# Mutating a minibinder against a polymerase beta nucleotidyltransferase domain

Target sequence: MKYGLSVQVIDQLRAVFSRYPDIKLVYLFGSRAAGNFRDGSDIDLAVLAPTMTESAFTALWNEVDSLPLVFKVDCIHFEQLENAALKQKILDSGVKFYPA

Starting binder sequence: SRRHSRAELAEIAEQFRAVADRVIAEAERRPGFDEDAGIRFYLKGRREARDIARAPQLSYRDKQRLLKEMERELDASFAEIAARQ

Predicted structure:
């Protein structure tokens, strides 16, 4: 179990990402990456995909949310994020989640 | 094609505002509001808005606009809260 997540959960998320070739990298960030998460903490993922269209990202978002997970997943399209503090936090302390 | 009425879009916009107002009120009550708290509350607002943002009747252009408006409001409010510390 990594970041409080089973291999099954990790594999389900990575399988979705593998269907979107525009994705260059996915960072895990937030409490799970920092190691200070609680039971039921959200899974925070930053998707680095400079050429991905907004419609493709919406499709990705819907696919992730349809997974039968007990956790809520927040997927952020990194290149569209305007919050400078969060962008820097992701770059400084994010953990490579995808590709494996 | 046109998938949303003006009334429906206005109702969805009000739902985003309600999320922002609720999250800002919670942030106002937090003692010692620093940059990390600002990030956590920003992410909380995004998560609470998730089901609204996924509404199948929204075009992705309307979704992006409404979400960015909420996110900018959160950023401004949290900067103000932090400045009062």
């Amino acid at each position: 179990m990594k970041y409080g997540l089973s291999v099954q959960v990790i594999d389900q998320l990575r399988a979705v990402f593998s269907r979107y070739p525009d994705i260059k990298l996915v960072y895990l960030f937030g409490s799970r990456a920092a190691g200070n998460f609680r039971d039921g903490s959200d899974i925070d993922l930053a998707v680095l995909a400079p050429t991905m269209t907004e419609s493709a990202f919406t499709a990705l978002w819907n696919e992730v949310d349809s997974l039968p997970l007990v956790f809520k997943v927040d997927c952020i399209h990194f290149e569209q994020l305007e919050n400078a503090a969060l962008k820097q936090k992701i770059l400084d302390s994010g953990v490579k989640f995808y590709p494996a | 094609s046109r998938r949303h009425s003006r009334a429906e879009l206005a109702e969805i916009a009000e739902q985003f505002r309600a999320v922002a107002d609720r999250v800002i009120a919670e942030a106002e009550r937090r003692p010692g509001f620093d940059e990390d708290a600002g990030i956590r509350f920003y992410l909380k607002g995004r998560r609470e808005a998730r089901d609204i943002a996924r509404a199948p009747q929204l075009s992705y252009r309307d979704k992006q606009r409404l979400l960015k408006e909420m996110e900018r409001e959160l950023d401004a409010s949290f900067a103000e809260i932090a400045a009062r510390q």

The target comes from a Pseudomonadota protein containing a polymerase beta nucleotidyltransferase domain, and the binder is an 85-residue helical minibinder. All structures here are predicted, and every binding outcome is computed from them rather than measured.

## The site

The target offers a hydrophobic patch made of F29, I76, L81, A85 and L86. Helix 2 of the starting binder covers it with I39, Y42 and L43, helped by R46. The same helix forms salt bridges: binder D36 pairs with target K89, while binder R46, R47 and R54 meet target aspartates. Helix 3 adds polar contacts, from binder R72 to target E82 and from binder D75 to target N83.

Each variant is built on the best design so far, called the reference, and compared with it. Mutated positions always belong to the binder.

## R to W at position 54

This variant is predicted to be a worse binder than the reference. Binder R54, on helix 2, forms a salt bridge with target D65. Tryptophan lies against target T58 and N62 instead, and the binder shifts, losing its contacts with target A85. The new packing probably does not repay the lost charge pair.

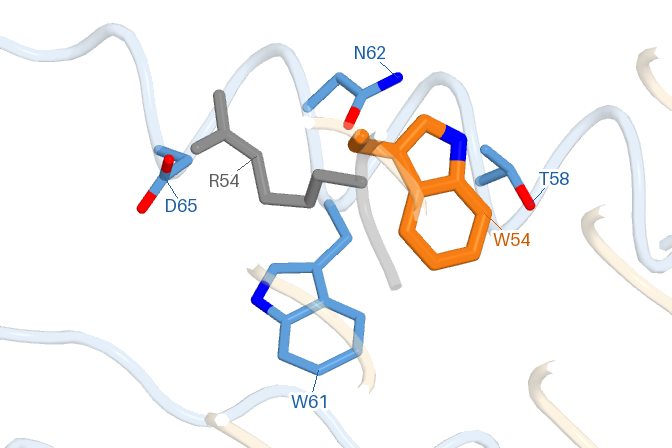
R to W at position 54, with the old side chain gray, the new one orange, and target T58, W61, N62 and D65 blue. Each close-up shows one of several predicted models, with close polar atoms joined by dashes; the text goes by what most predictions agree on, which may be fewer bonds.

## L to F at position 43 and Q to K at position 64

The model says these mutations greatly weaken the interface. Binder L43 rests against target F29, while Q64 on helix 3 only grazes target E54. The variant cannot be placed reliably on the target. A larger ring may crowd the hydrophobic patch, but the two effects cannot be separated.

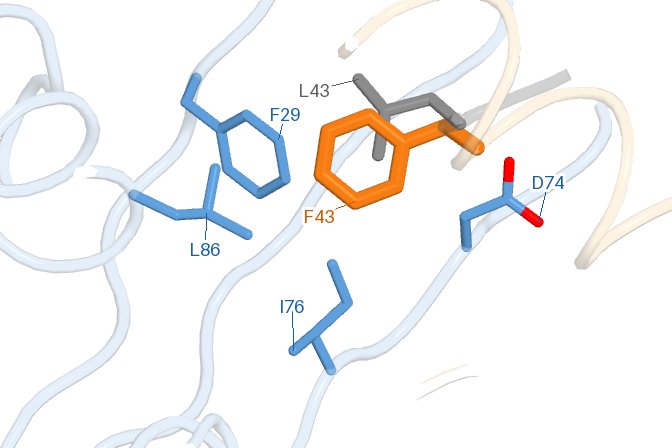
L to F at position 43, with target F29, D74, I76 and L86.

## R to K at position 50

Here is what this mutation does: it sharply lowers predicted affinity. Binder R50, on helix 2, lies against target W61 and hydrogen-bonds to the backbone of target V73. With lysine, no dependable binding arrangement emerges. Positive charge alone seems insufficient, perhaps because lysine lacks the reach and flat end group of arginine.

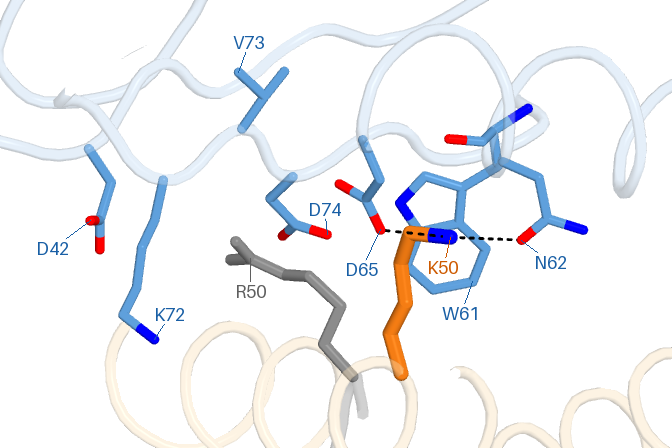
R to K at position 50, with target residues including W61, K72 and V73.

## R to V at position 46

This variant is predicted to bind far worse. Binder R46 forms a salt bridge with target D74, hydrogen-bonds to the backbone of target C75 and leans on target I76. Short, nonpolar valine cannot supply those polar interactions, which plausibly explains why the binder's placement becomes uncertain.

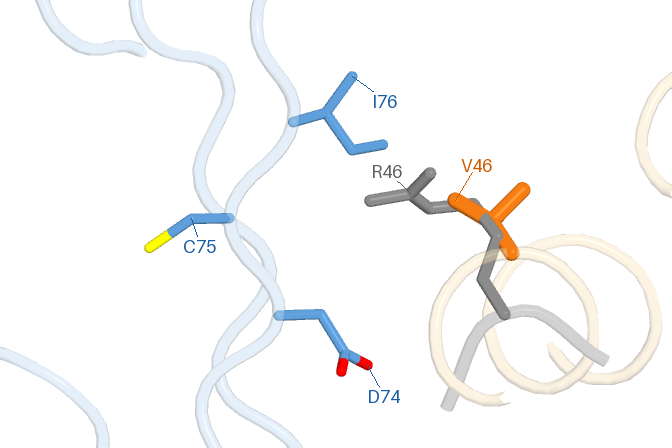
R to V at position 46, with target D74, C75 and I76.

## Y to F at position 42

Compared with the reference, this is a far worse binder in the prediction. Binder Y42 sits against target L81, N83 and L86, and the variant has no trustworthy placement. Phenylalanine removes only the hydroxyl, which has no identified hydrogen bond to the target, so the contacts do not explain the loss.

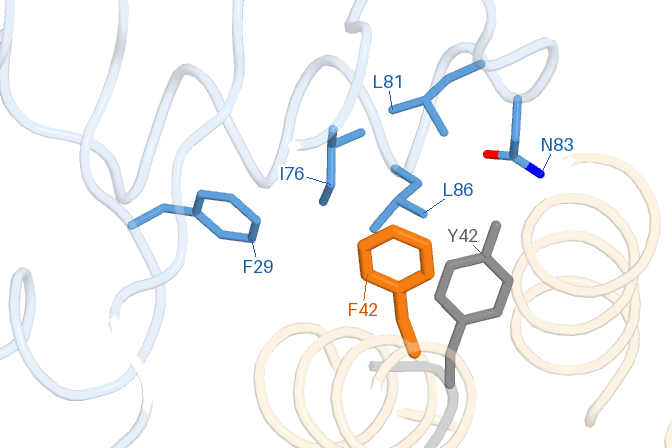
Y to F at position 42, with target F29, I76, L81, N83 and L86.

## R to E at position 50 and K to Y at position 63

The model gives this pair a much weaker interface. Glutamate replaces the arginine that meets target W61 and V73, whereas binder K63, on helix 3, only brushes target W61. The new contacts are unresolved. Reversing a charge near target aspartates is a likely cost, though neither mutation is isolated.

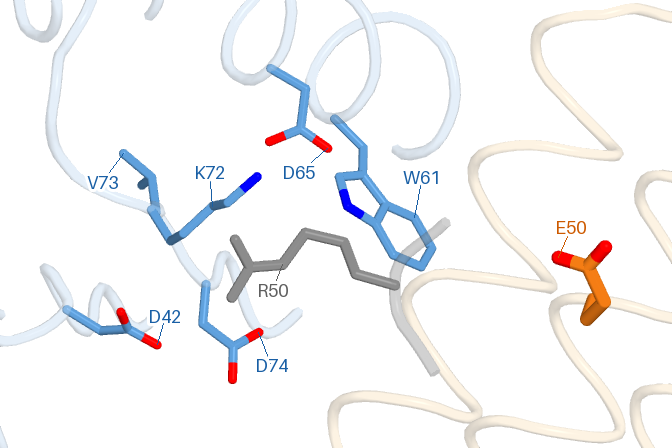
R to E at position 50, overlaid on the reference pose, with target residues including D42, W61 and D74.

## I to K at position 39

This mutation lowers predicted affinity by a wide margin. Binder I39 nestles against target A85, L86 and K89. Lysine would bring a charge into a largely nonpolar spot beside another lysine, a likely reason the model finds no convincing complex.

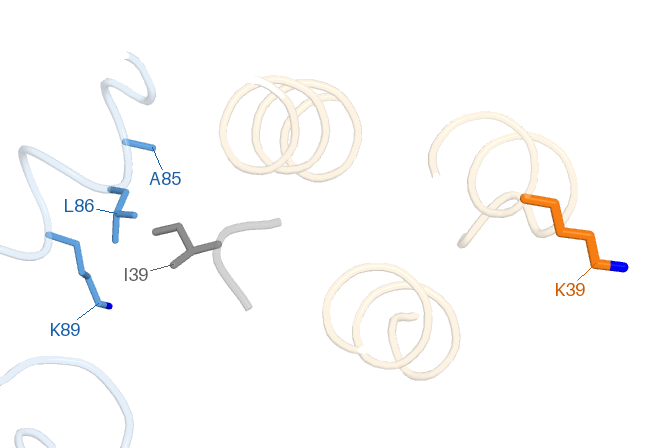
I to K at position 39, overlaid on the reference pose, with target A85, L86 and K89.

## R to E at position 30

This variant is predicted to bind better, and it becomes the reference. Position 30 lies in a loop, where neither residue makes steady contact with the target. Elsewhere, binder R50 leaves target W61 and V73. It now lies against target K72, despite their like charges, and pairs with target D42. These contacts do not clearly explain the gain, which may be an indirect effect of the binder's charge or conformation. E30 is carried forward.

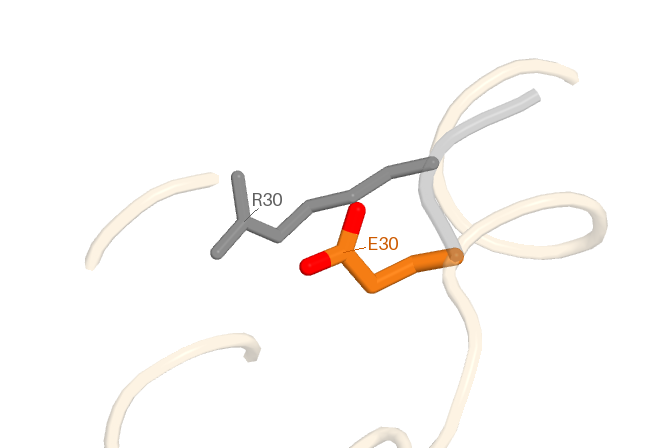
R to E at position 30, with no target residue near enough to draw.

## S to N at position 1 and D to L at position 75

Against this target, the variant is a far worse predicted binder than the new reference. Binder S1 has no lasting target contact, while D75 on helix 3 touches and hydrogen-bonds to target N83. The variant's placement is unreliable. Suspicion falls on position 75, but this pair alone cannot establish that.

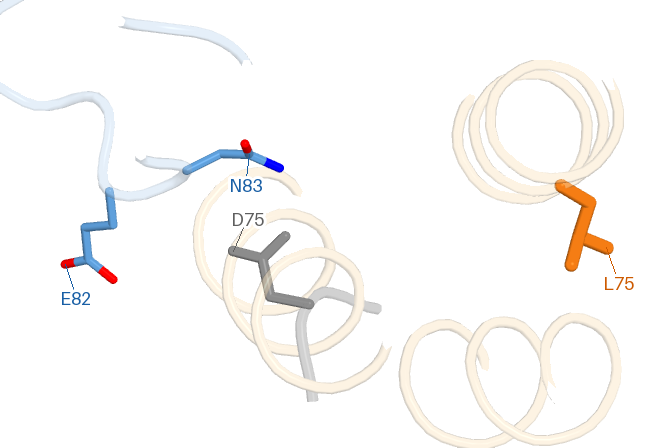
D to L at position 75 in the double variant, overlaid on the reference pose, with target E82 and N83.

## D to L at position 75

The model says this single mutation greatly weakens the interface. Again no clear complex forms, so the change at position 1 is not needed for a large loss. Leucine is roughly aspartate's shape, but its side chain cannot hydrogen-bond to target N83, suggesting that this polar contact matters.

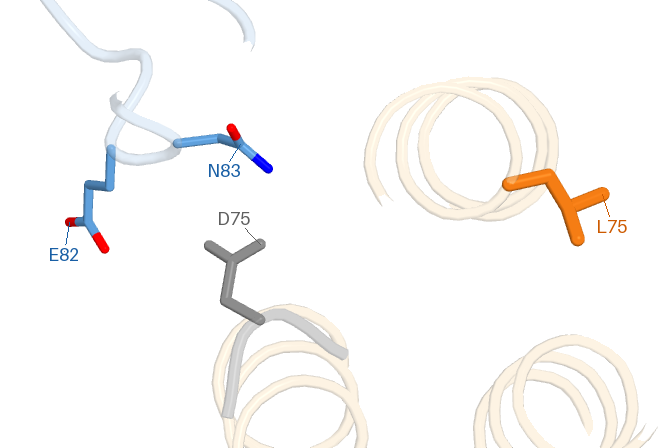
D to L at position 75, overlaid on the reference pose, with target E82 and N83.

## D to L at position 36 and R to D at position 50

Together, these mutations cut predicted affinity steeply. In the reference, binder D36 pairs with target K89, and binder R50 with target D42. Leucine has no charge to offer, and aspartate could repel target D42. Either may contribute, and the modelled complex is too uncertain to say more.

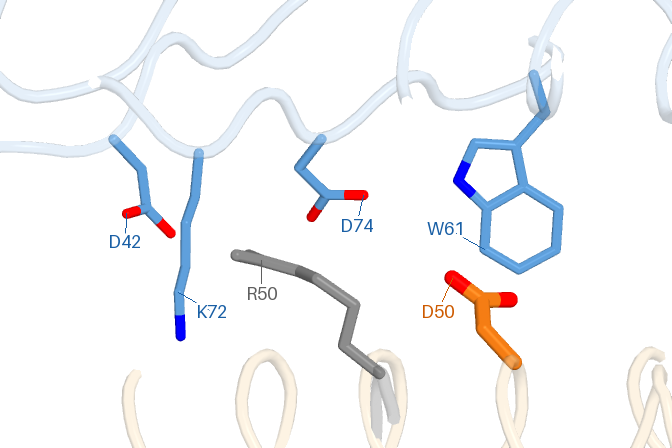
R to D at position 50, overlaid on the reference pose, with target D42, W61, K72 and D74.

## Q to M at position 64 and D to Q at position 75

This variant is expected to bind far worse. Binder Q64 only skims target T58 in the reference, whereas binder D75 hydrogen-bonds to target N83. The new contacts cannot be read with confidence. Glutamine is polar but longer and neutral, so it may replace aspartate poorly, although methionine could share the responsibility.

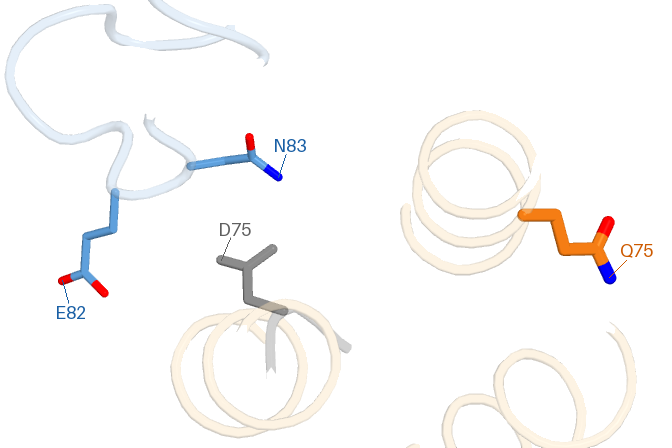
D to Q at position 75, overlaid on the reference pose, with target E82 and N83.

## R to I at position 46 and R to N at position 50

The prediction makes this a far worse binder than the reference. The mutations remove the arginines that pair with target D74 and D42, and no reliable arrangement remains. Shorter, neutral side chains presumably cannot satisfy this acidic stretch, though the share of each is unknown.

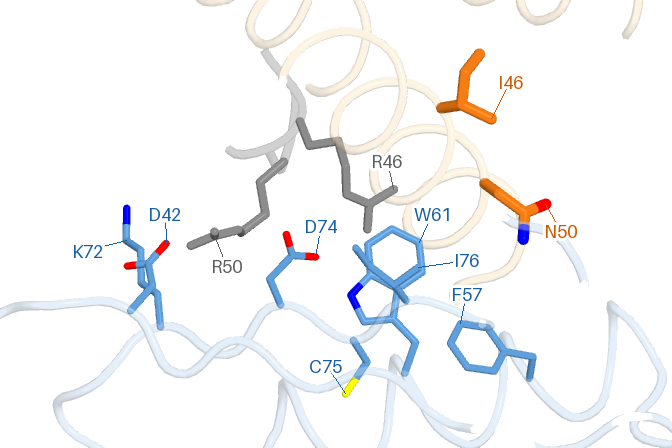
R to I at position 46 and R to N at position 50, overlaid on the reference pose, with target residues including D42, K72, D74 and I76.

## I to F at position 39 and Y to M at position 60

According to the model, this pair weakens the interface. Binder F39 keeps target L86 and K89 but trades target A85 for F29, and binder Y42 loses target L81 and N83. On helix 3, M60 still touches target T58 but lacks the tyrosine's packing and backbone hydrogen bonds with target E54 and S55. Disturbed hydrophobic packing and lost polar contacts are both plausible causes.

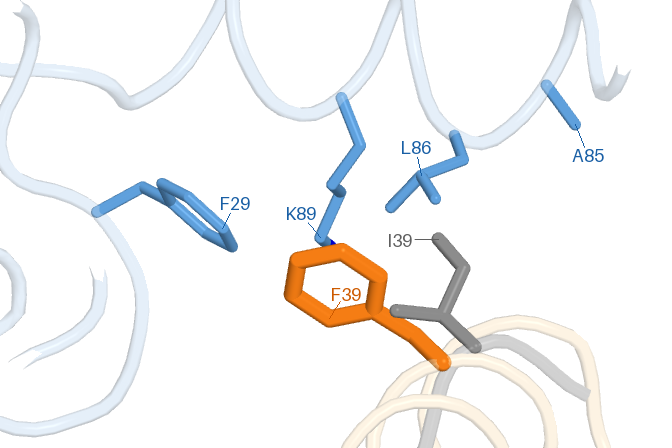
I to F at position 39, with target F29, A85, L86 and K89.

## D to E at position 75

Here the effect is a large drop in predicted affinity. Glutamate keeps the charge and adds just one methylene, yet the binder no longer docks convincingly. Aspartate's length probably suits the hydrogen bond to target N83, and charge alone does not replace that fit.

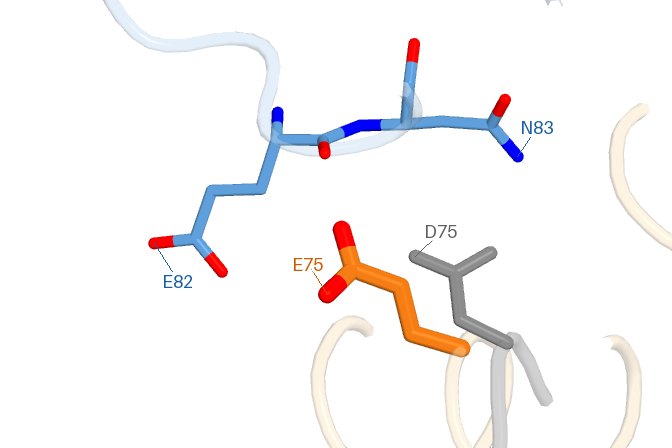
D to E at position 75, overlaid on the reference pose, with target E82 and N83.

## R to Y at position 50

This variant is predicted to bind worse. Tyrosine settles against target W61, giving up the arginine's salt bridge with target D42 and contact with target K72. Binder Y60 also loses its backbone hydrogen bonds to target E54 and S55. Aromatic packing appears to compensate only in part.

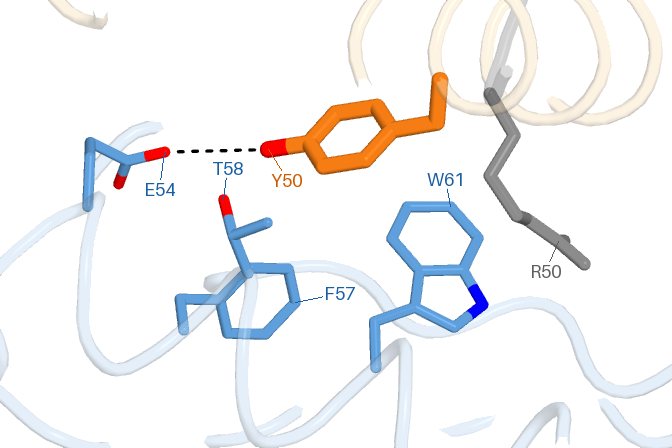
R to Y at position 50, with the old binder overlaid on the new pose beside target E54, F57, T58 and W61.

## Y to F at position 42 and A to K at position 82

This variant is a better predicted binder than the reference, and both mutations are carried forward. Binder F42 keeps the tyrosine's contacts with target L81, N83 and L86. Position 82, on helix 3, has no steady target contact before or after. Binder Y60 loses its backbone hydrogen bonds to target E54 and S55, so the contacts offer no evident reason for the gain.

Recall that Y to F at position 42 fares far worse in the starting design. Here it is accompanied by E30 and K82, so its effect seems to depend on the surrounding sequence, and neither new mutation earns the credit alone.

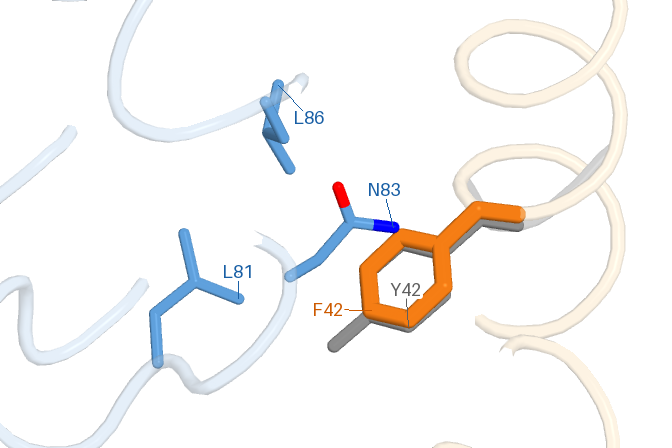
Y to F at position 42, with target L81, N83 and L86.

## F to Y at position 42 and D to Q at position 75

The model says these mutations weaken the interface severely. The restored tyrosine meets the same target residues as phenylalanine. Binder Q75 still touches target N83 but loses the hydrogen bond, and binder R50 no longer rests against target K72. The missing bond fits the other results at position 75, although the reversion may also contribute.

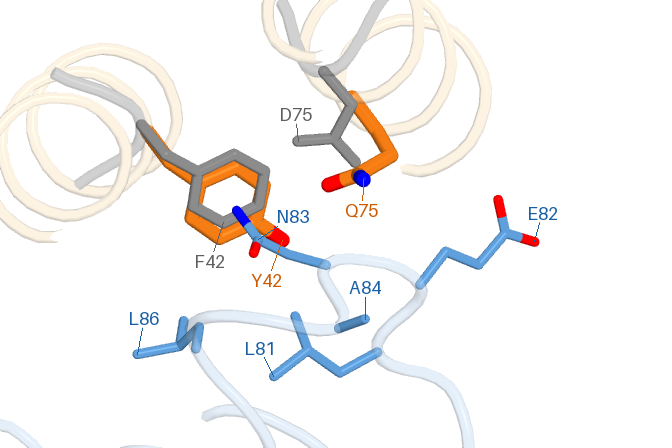
F to Y at position 42 and D to Q at position 75, with target L81, E82, N83, A84 and L86.

## The resulting design

Best sequence overall: SRRHSRAELAEIAEQFRAVADRVIAEAEREPGFDEDAGIRFFLKGRREARDIARAPQLSYRDKQRLLKEMERELDASFAEIKARQ

It carries R to E at position 30, Y to F at position 42 and A to K at position 82. It is predicted to bind far better than the starting design, and its interface is modelled with confidence.

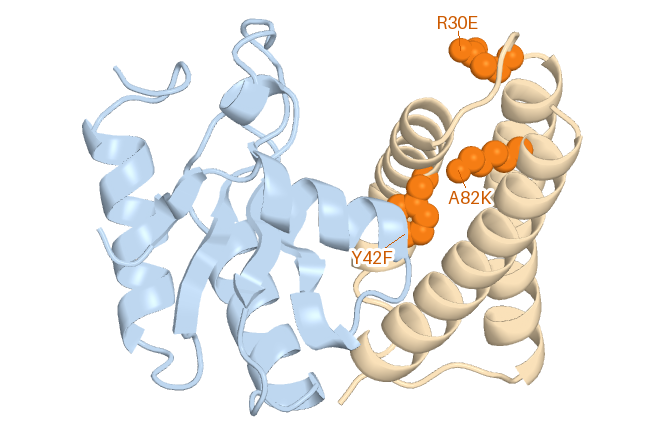
The final complex, with the target pale blue, the binder pale orange, and side chains that differ from the start as orange spheres.

## What this target wants from a binder

The predictions favor a hydrophobic face on helix 2, with binder I39, F42 and L43 covering target F29, L81, A85 and L86. They disfavor lysine at position 39. Phenylalanine at 39 or 43 also appears only in poorer variants, though always alongside another mutation.

Further along that helix, they favor arginines at 46, 50 and 54, facing target D74, D42 and D65 respectively. Every variant that replaces one fares worse, even with lysine at 50. On helix 3 they favor aspartate at 75, hydrogen-bonded to target N83, over longer or nonpolar side chains. The best design also keeps salt bridges from binder D36 to target K89 and from binder R72 to target E82, and sets binder Y60 against target T58 and N62, though no variant tests these alone.

Overall, the predictions favor preserving these contacts, even against conservative substitutions, while exploring positions outside the interface. Both improved variants include such a change, and phenylalanine at 42 is favored only in the company of E30 and K82.